Interviewer: The target is the UPF0235 protein CCNA_03737 from Caulobacter vibrioides: MADGVAVTLVVRLTPRGGRDAAEGWALDADGRLYLKVRVASPPVEGAANAALIAFLAKTLKIPRSAVRLAAGETARLKRLELEGVDPADVARAFGPPN

The starting binder is a nanobody: EVQLVESGGGVVQPGRSLRLSCAASGFTLSSYNMHWVRQAPGKGLEWIGNIYRSGSTYYNPSLKSLVTISRDDSTNTLYLQMNSLRAEDTAIYYCARLETTGKNDDVGGRLGSWGKGTLVTVSS

Backbone model:
Amino acid sequence: MADGVAVTLVVRLTPRGGRDAAEGWALDADGRLYLKVRVASPPVEGAANAALIAFLAKTLKIPRSAVRLAAGETARLKRLELEGVDPADVARAFGPPN
Amino acid sequence: EVQLVESGGGVVQPGRSLRLSCAASGFTLSSYNMHWVRQAPGKGLEWIGNIYRSGSTYYNPSLKSLVTISRDDSTNTLYLQMNSLRAEDTAIYYCARLETTGKNDDVGGRLGSWGKGTLVTVSS
């Protein structure tokens, strides 16, 4: 049985955020939907990316190895691939439930 | 050809409710993560919410008490119910289809197919 389910999440990362937090969903000018995330890490790309991965893994209760930075290593908008979760899990953790 | 056609806009008084429709053709709505987005005059795009292929819905926290998204698979039509409308809700309202970059639903990403929009004017 093939088990290749992965969920793509686009994030705008702000370092030096005081504490790690997801701050809601937004659109950029090109119509790309992304999650705003703030991390307490210094504004050094490797440290900020590692803090983002740790925050997502912790919040989604998956191992860090299940969170991959697929694009945007040096960009504020980053594309991550998440294994072991589905869109409902992401929405429960970060979406705006009513 | 993929087409999205919004309707139901118009001039309404504050406090009223309005239901917008988005008729889809060229694809099956329930196979895609579908979104509502609005743009007020002179402002940027504001995400309202979405409905996943599963039927689960999620909303912009600033709007969550005012809007409901639903989908009728038998008519291939997406809906946005808006309640207690205010002047700040004046905008062009668009439905949009999330483009996928992989084999599974994306939670975020590019909204690659858009309707032309329907104007809602809330005026006393």

How does it sit?

Designer: Its CDR3 loop makes backbone hydrogen bonds with target Thr8, Gly31 and Leu33, and sets Val107 against a hydrophobic patch. Binder framework residues Val37, Leu45 and Trp47 gather around target Leu27. Numbering is sequential along each chain, not an antibody scheme. Every structure and outcome here is a computed prediction, not a laboratory measurement.

Interviewer: The first trial is G109R+L111M. Binder Gly109 bonds with the target backbone at Leu33, while Leu111 bonds at Gly31 and touches Leu27. Is the effect enhancing, neutral or detrimental?

Designer: Detrimental, by prediction. No reliable pose emerges, and neither mutation can be blamed separately.

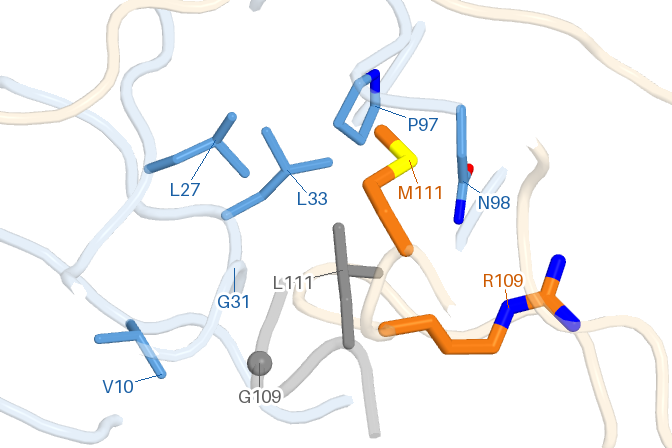
G109R+L111M, with old side chains gray, new ones orange, and target residues, including Leu27, Gly31 and Leu33, blue. Each close-up shows one of several predicted models, with close polar atoms joined by dashes; the text counts only contacts that most of the models share.

Interviewer: In D105Q+V107M, both old residues touch target Pro87, and the valine also meets Val7, Leu9, Trp25 and Val90. Will the variant bind worse?

Designer: No, it is predicted to bind better, and becomes the incumbent, the design that further mutations build on. Gln105 gains backbone bonds with target Ala6 and Thr8, and Met107 adds one with Val10. Closer pairing with that strand may explain the joint gain.

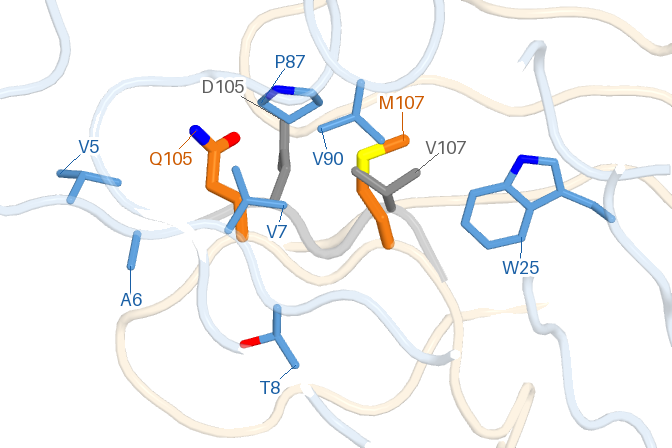
D105Q+V107M beside target Ala6, Thr8, Trp25 and Pro87.

Interviewer: Met107 now lies against target Val7, Trp25, Pro87 and Val90. Does M107I strengthen or weaken the complex?

Designer: It weakens the modelled complex, leaving its placement uncertain. Isoleucine is bulkier than valine and less flexible than methionine, so perhaps it fits less easily.

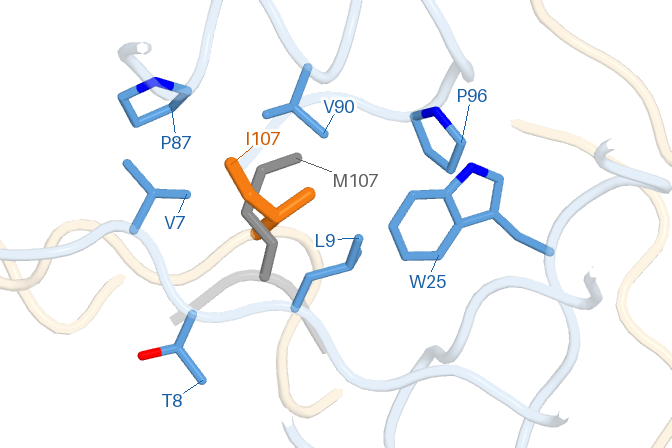
M107I among target Val7, Trp25, Pro87 and Val90.

Interviewer: How would you classify G109A, at the glycine bonded to target Leu33?

Designer: Predicted to enhance affinity, and carried forward. Ala109 keeps the bond and reaches target Pro97. The pose shifts, bringing binder His35 and Tyr52 onto target Pro96. The added methyl probably suits the nonpolar proline ring.

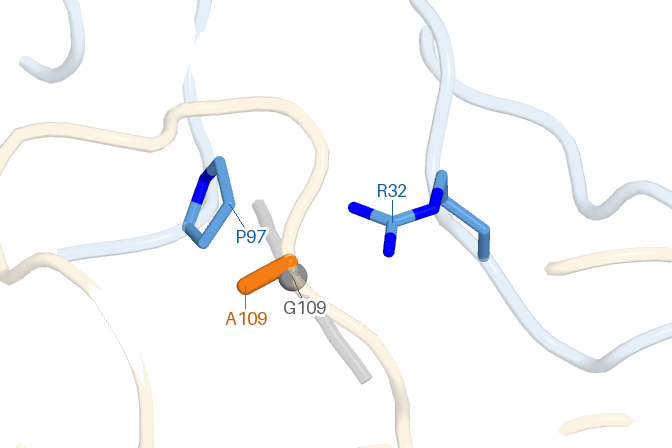
G109A near target Arg32 and Pro97, with the old binder laid onto the new pose.

Interviewer: Tyr52 rests on target Pro96 and Asn98. Is Y52R going to bind worse?

Designer: Yes, far worse in the prediction, with no dependable pose. Aromatic rings stack well on proline, and a flexible, charged arginine is probably a poor substitute.

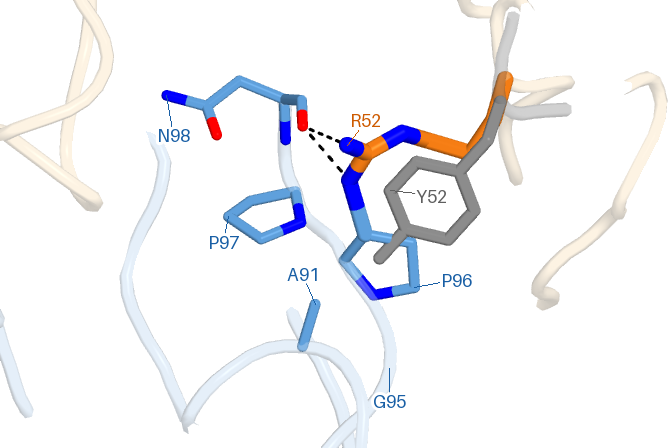
Y52R beside target Pro96, Pro97 and Asn98.

Interviewer: M107G+R110W replaces the methionine in the hydrophobic patch and an arginine bonded to target Asp30's backbone. Stronger or weaker?

Designer: Neither, as computed, so the incumbent stays. Gly107 only grazes target Thr8, while Trp110 lies against target Arg32. A gain might be offsetting a loss.

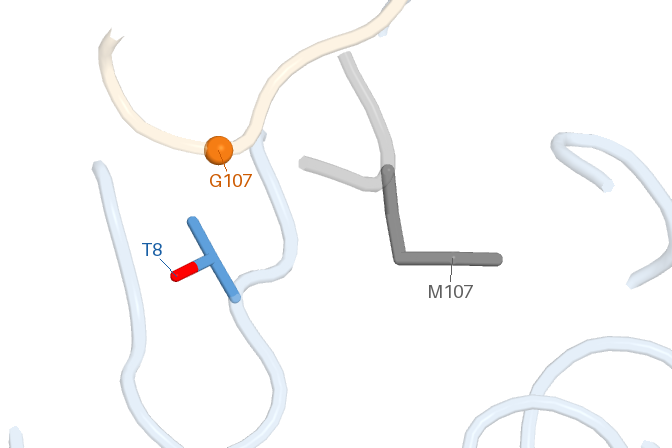
M107G near target Thr8, with the old binder laid onto the new pose.

Interviewer: N50W+M107Q changes that methionine along with Asn50, which touches target Pro96. What is the effect?

Designer: Strongly detrimental to predicted binding, with no settled pose. Tryptophan may crowd the proline, or glutamine may be too polar for the patch.

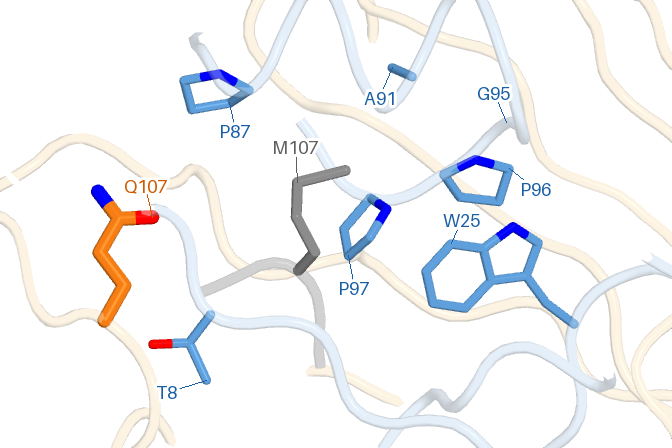
M107Q near target Trp25, Pro87 and Ala91, with the variant laid onto the earlier pose.

Interviewer: Asn33 bonds to target Asn98's backbone, and Gln105 contacts target Val5, Val7, Thr8 and Pro87. Will N33Y+Q105L bind worse?

Designer: Yes, it is expected to be much worse. No convincing complex forms. Tyrosine could be too large beside the target's C-terminus, but the leucine could also be responsible.

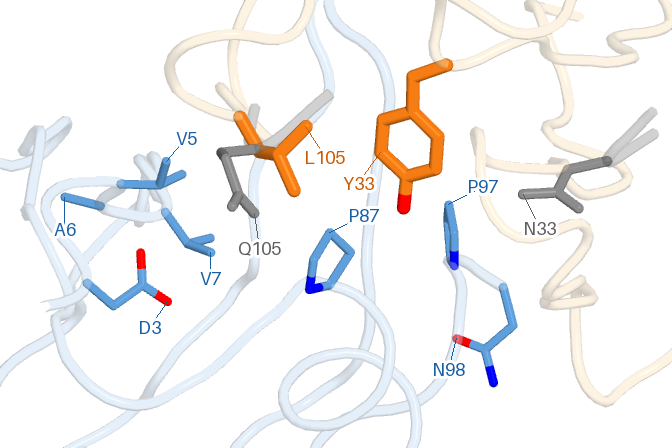
N33Y+Q105L with target Val5, Val7, Pro87 and Asn98.

Interviewer: Q105N+M107L alters two residues that share target Val7 and Pro87. Does it strengthen or weaken the complex?

Designer: It greatly weakens it in the model. Both keep their backbone bonds to target Thr8, but Asn105 loses target Val5 and Pro87, and Leu107 loses Ala91 and Pro97. The shorter side chains seem to lack reach.

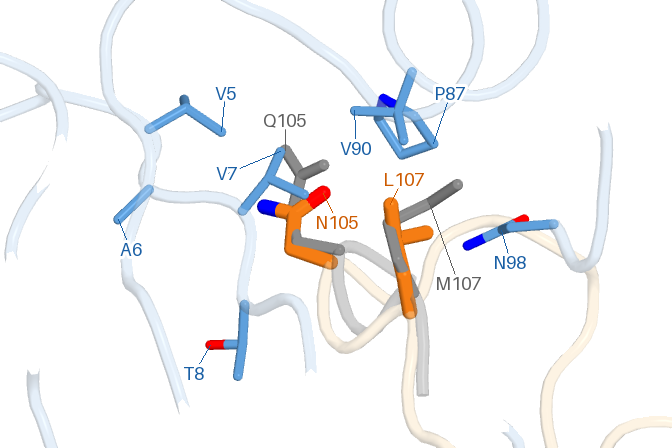
Q105N+M107L beside target Val7, Thr8, Pro87 and Val90.

Interviewer: Asp106 forms a salt bridge with target Arg32. Is D106Y enhancing, neutral or detrimental?

Designer: Computed to be detrimental. Tyr106 lies on target Thr8 and Val10, but the bridge goes, as does binder Arg110's bond to target Asp30. The new packing apparently cannot replace the carboxylate.

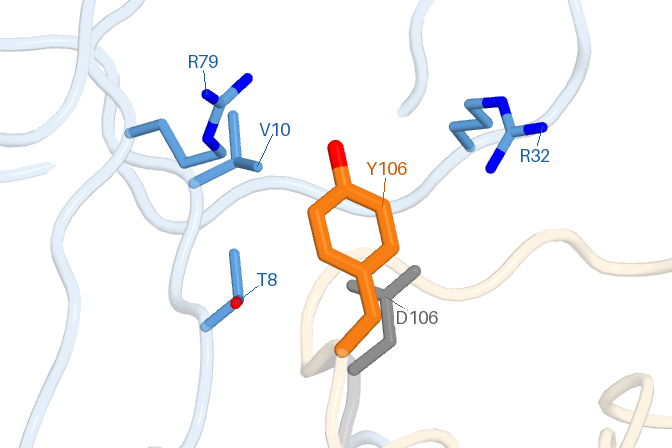
D106Y with target Thr8, Val10 and Arg32.

Interviewer: D106S+A109F changes that aspartate and the alanine against target Pro97. Does binding suffer?

Designer: Yes, severely, by prediction, and the pose is unresolved. Lost charge or crowding by phenylalanine could each contribute.

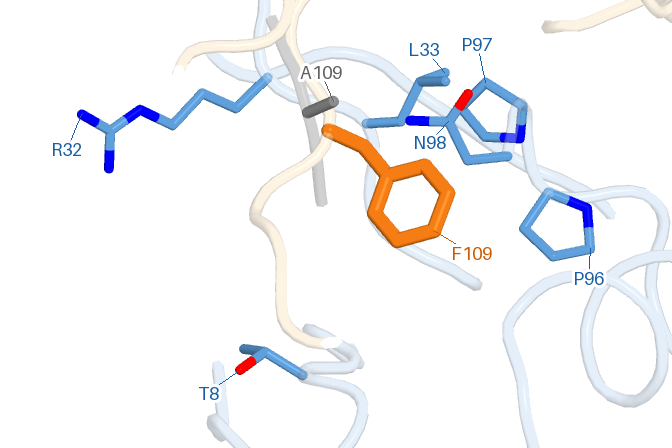
A109F near target Arg32, Leu33 and Pro97.

Interviewer: Binder Leu98 touches target Pro97, and Leu111 touches target Leu27. Which way does L98S+L111Y move the complex?

Designer: Toward much weaker predicted binding, without a trustworthy pose. Serine may strip away hydrophobic contact, while tyrosine may overfill its site.

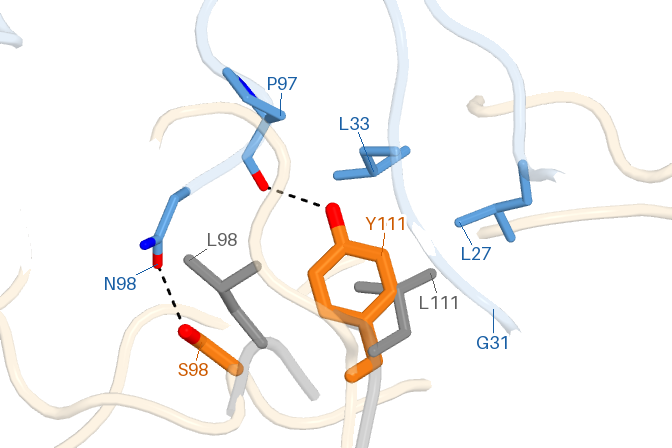
L98S+L111Y beside target Leu27, Gly31 and Pro97.

Interviewer: How do you classify N33S, at the asparagine bonded to target Asn98's backbone?

Designer: Enhancing, in the model, and it joins the incumbent. Ser33 hardly contacts the target, but binder Arg53 now hydrogen-bonds with target Asn98, and Tyr52 reaches Pro97. A smaller residue probably lets its neighbours approach.

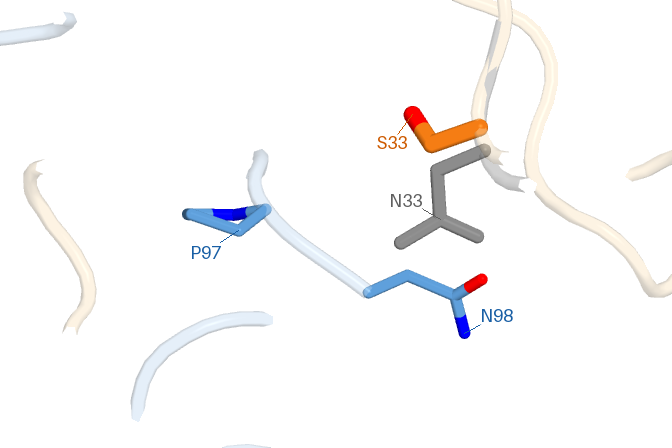
N33S near target Pro97 and Asn98.

Interviewer: S33F+Q105L replaces that lightly engaged serine and the glutamine on target Val5, Val7 and Pro87. Will it bind worse?

Designer: Yes, far worse as predicted, with no clear placement. This again pairs an aromatic at binder position 33 with Leu105, so their effects remain entangled.

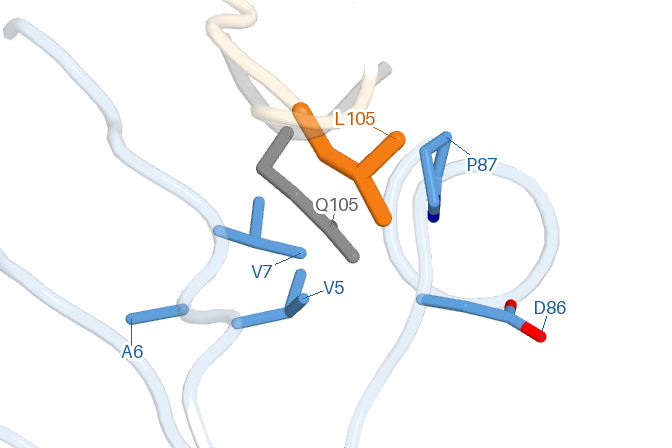
Q105L beside target Val5, Val7 and Pro87.

Interviewer: Arg53 both touches and hydrogen-bonds to target Asn98. Does R53K strengthen or weaken the complex?

Designer: It does neither in the model, so arginine stays. Lys53 keeps the packing and backbone bond, suggesting that the other hydrogen bond, now lost, matters little.

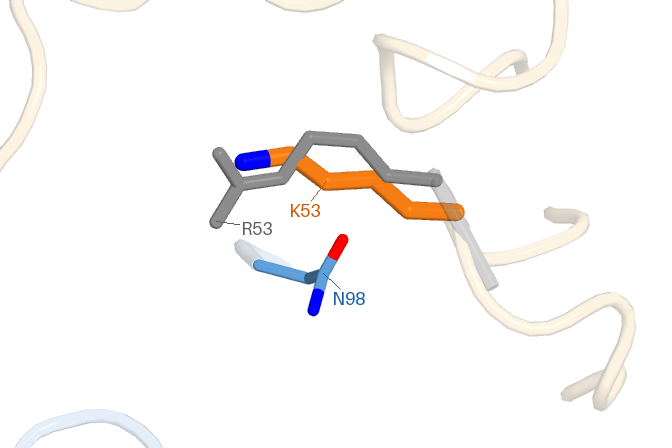
R53K next to target Asn98.

Interviewer: Asn50 now just brushes target Pro96 and Pro97, while Tyr58 covers target Phe94 through Pro96 and bonds to Phe94's backbone. How does N50D+Y58T rate?

Designer: As highly detrimental to computed affinity, with no credible pose. Burying a charge beside the prolines may be costly, though the threonine's part is unknown.

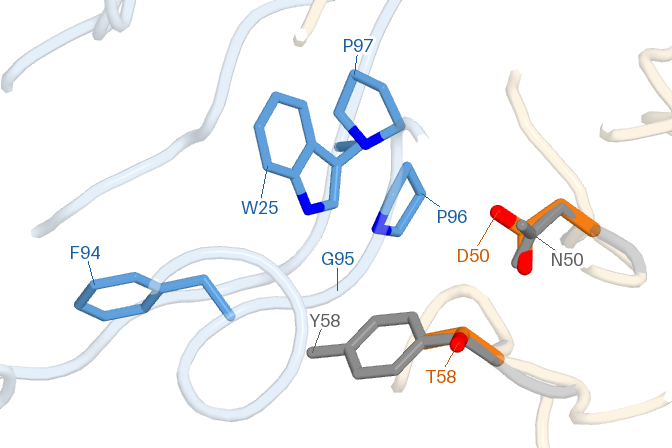
N50D+Y58T near target Phe94, Gly95 and Pro96, with the variant laid onto the earlier pose.

Interviewer: Y58V+G108W changes the same tyrosine and Gly108, whose backbone bonds with target Arg32. Is it going to bind worse?

Designer: No, better by prediction, and both are kept. Val58 still touches target Gly95 and Pro96, and Trp108 lies against target Val10 and Arg32, although binder Asp106 loses its salt bridge. The indole's broad face may compensate, but neither mutation is tested alone.

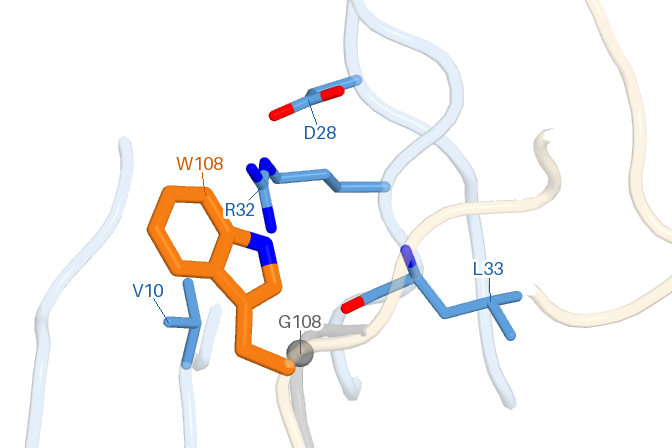
G108W beside target Val10 and Arg32.

Interviewer: Asp106 now only skims target Thr8, Pro87 and Pro97. Does D106N strengthen or weaken the complex?

Designer: It sharply weakens the predicted complex, leaving no reliable pose. Those sparse contacts don't explain it; charge or loop shape might.

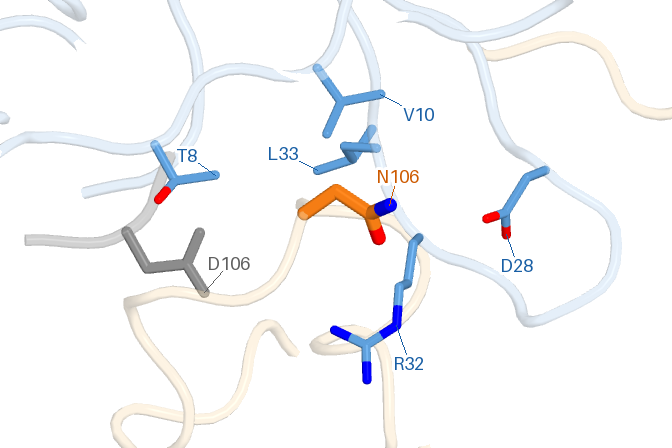
D106N near target Thr8, Val10 and Arg32, with the variant laid onto the earlier pose.

Interviewer: Arg53 bonds with target Asn98, and Arg110 lies along target Asp30, Gly31 and Arg32. Is R53N+R110E enhancing, neutral or detrimental?

Designer: Very detrimental, as modelled, with the placement uncertain. Glutamate may repel target Asp30, and asparagine may fall short of Asn98.

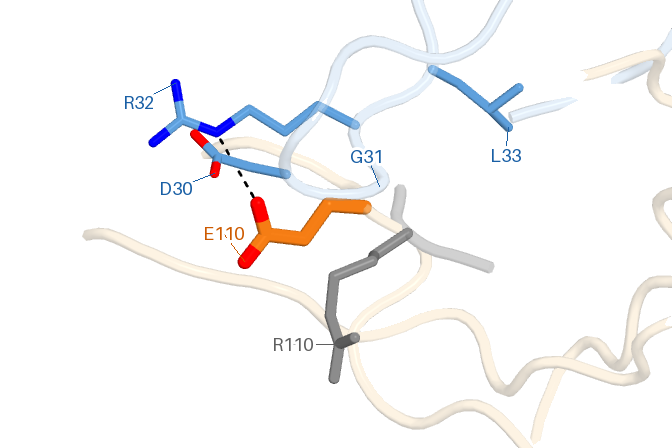
R110E beside target Asp30, Gly31 and Arg32.

Interviewer: Which design is best overall?

Designer: The one carrying N33S+Y58V+D105Q+V107M+G108W+G109A, predicted to bind far better than the start, with a confidently modelled interface: EVQLVESGGGVVQPGRSLRLSCAASGFTLSSYSMHWVRQAPGKGLEWIGNIYRSGSTVYNPSLKSLVTISRDDSTNTLYLQMNSLRAEDTAIYYCARLETTGKNQDMWARLGSWGKGTLVTVSS

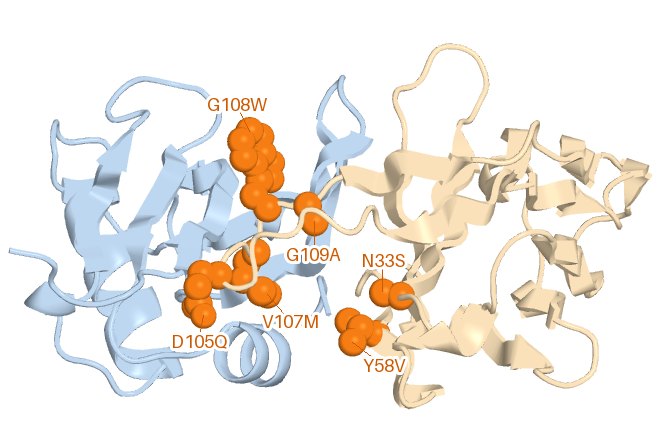
The whole final complex, with the target pale blue, the binder pale orange, and side chains that differ from the start as orange spheres.

Interviewer: What does this target want from a binder?

Designer: The predictions favor a CDR3 that bonds backbone to backbone with target Thr8, Gly31 and Leu33. Long, unbranched Gln105 and Met107 cover the patch around target Val7 and Pro87, and aromatic Trp108 covers target Val10 and Arg32, though all three come from paired mutations. Binder Leu111 and hydrophobic framework residues surround target Leu27.

At the target's Pro96 to Asn98 tail, they favor a binder with aromatic Tyr52, nonpolar Leu98, small Ser33 and Ala109, and arginine or lysine at 53. They disfavor isoleucine at binder position 107, arginine at 52, and replacing Asp106, even when it appears idle. Less certainly, since the evidence comes from pairs, they argue against bulk at 33, 50 and 109, and negative charge at 50 and 110.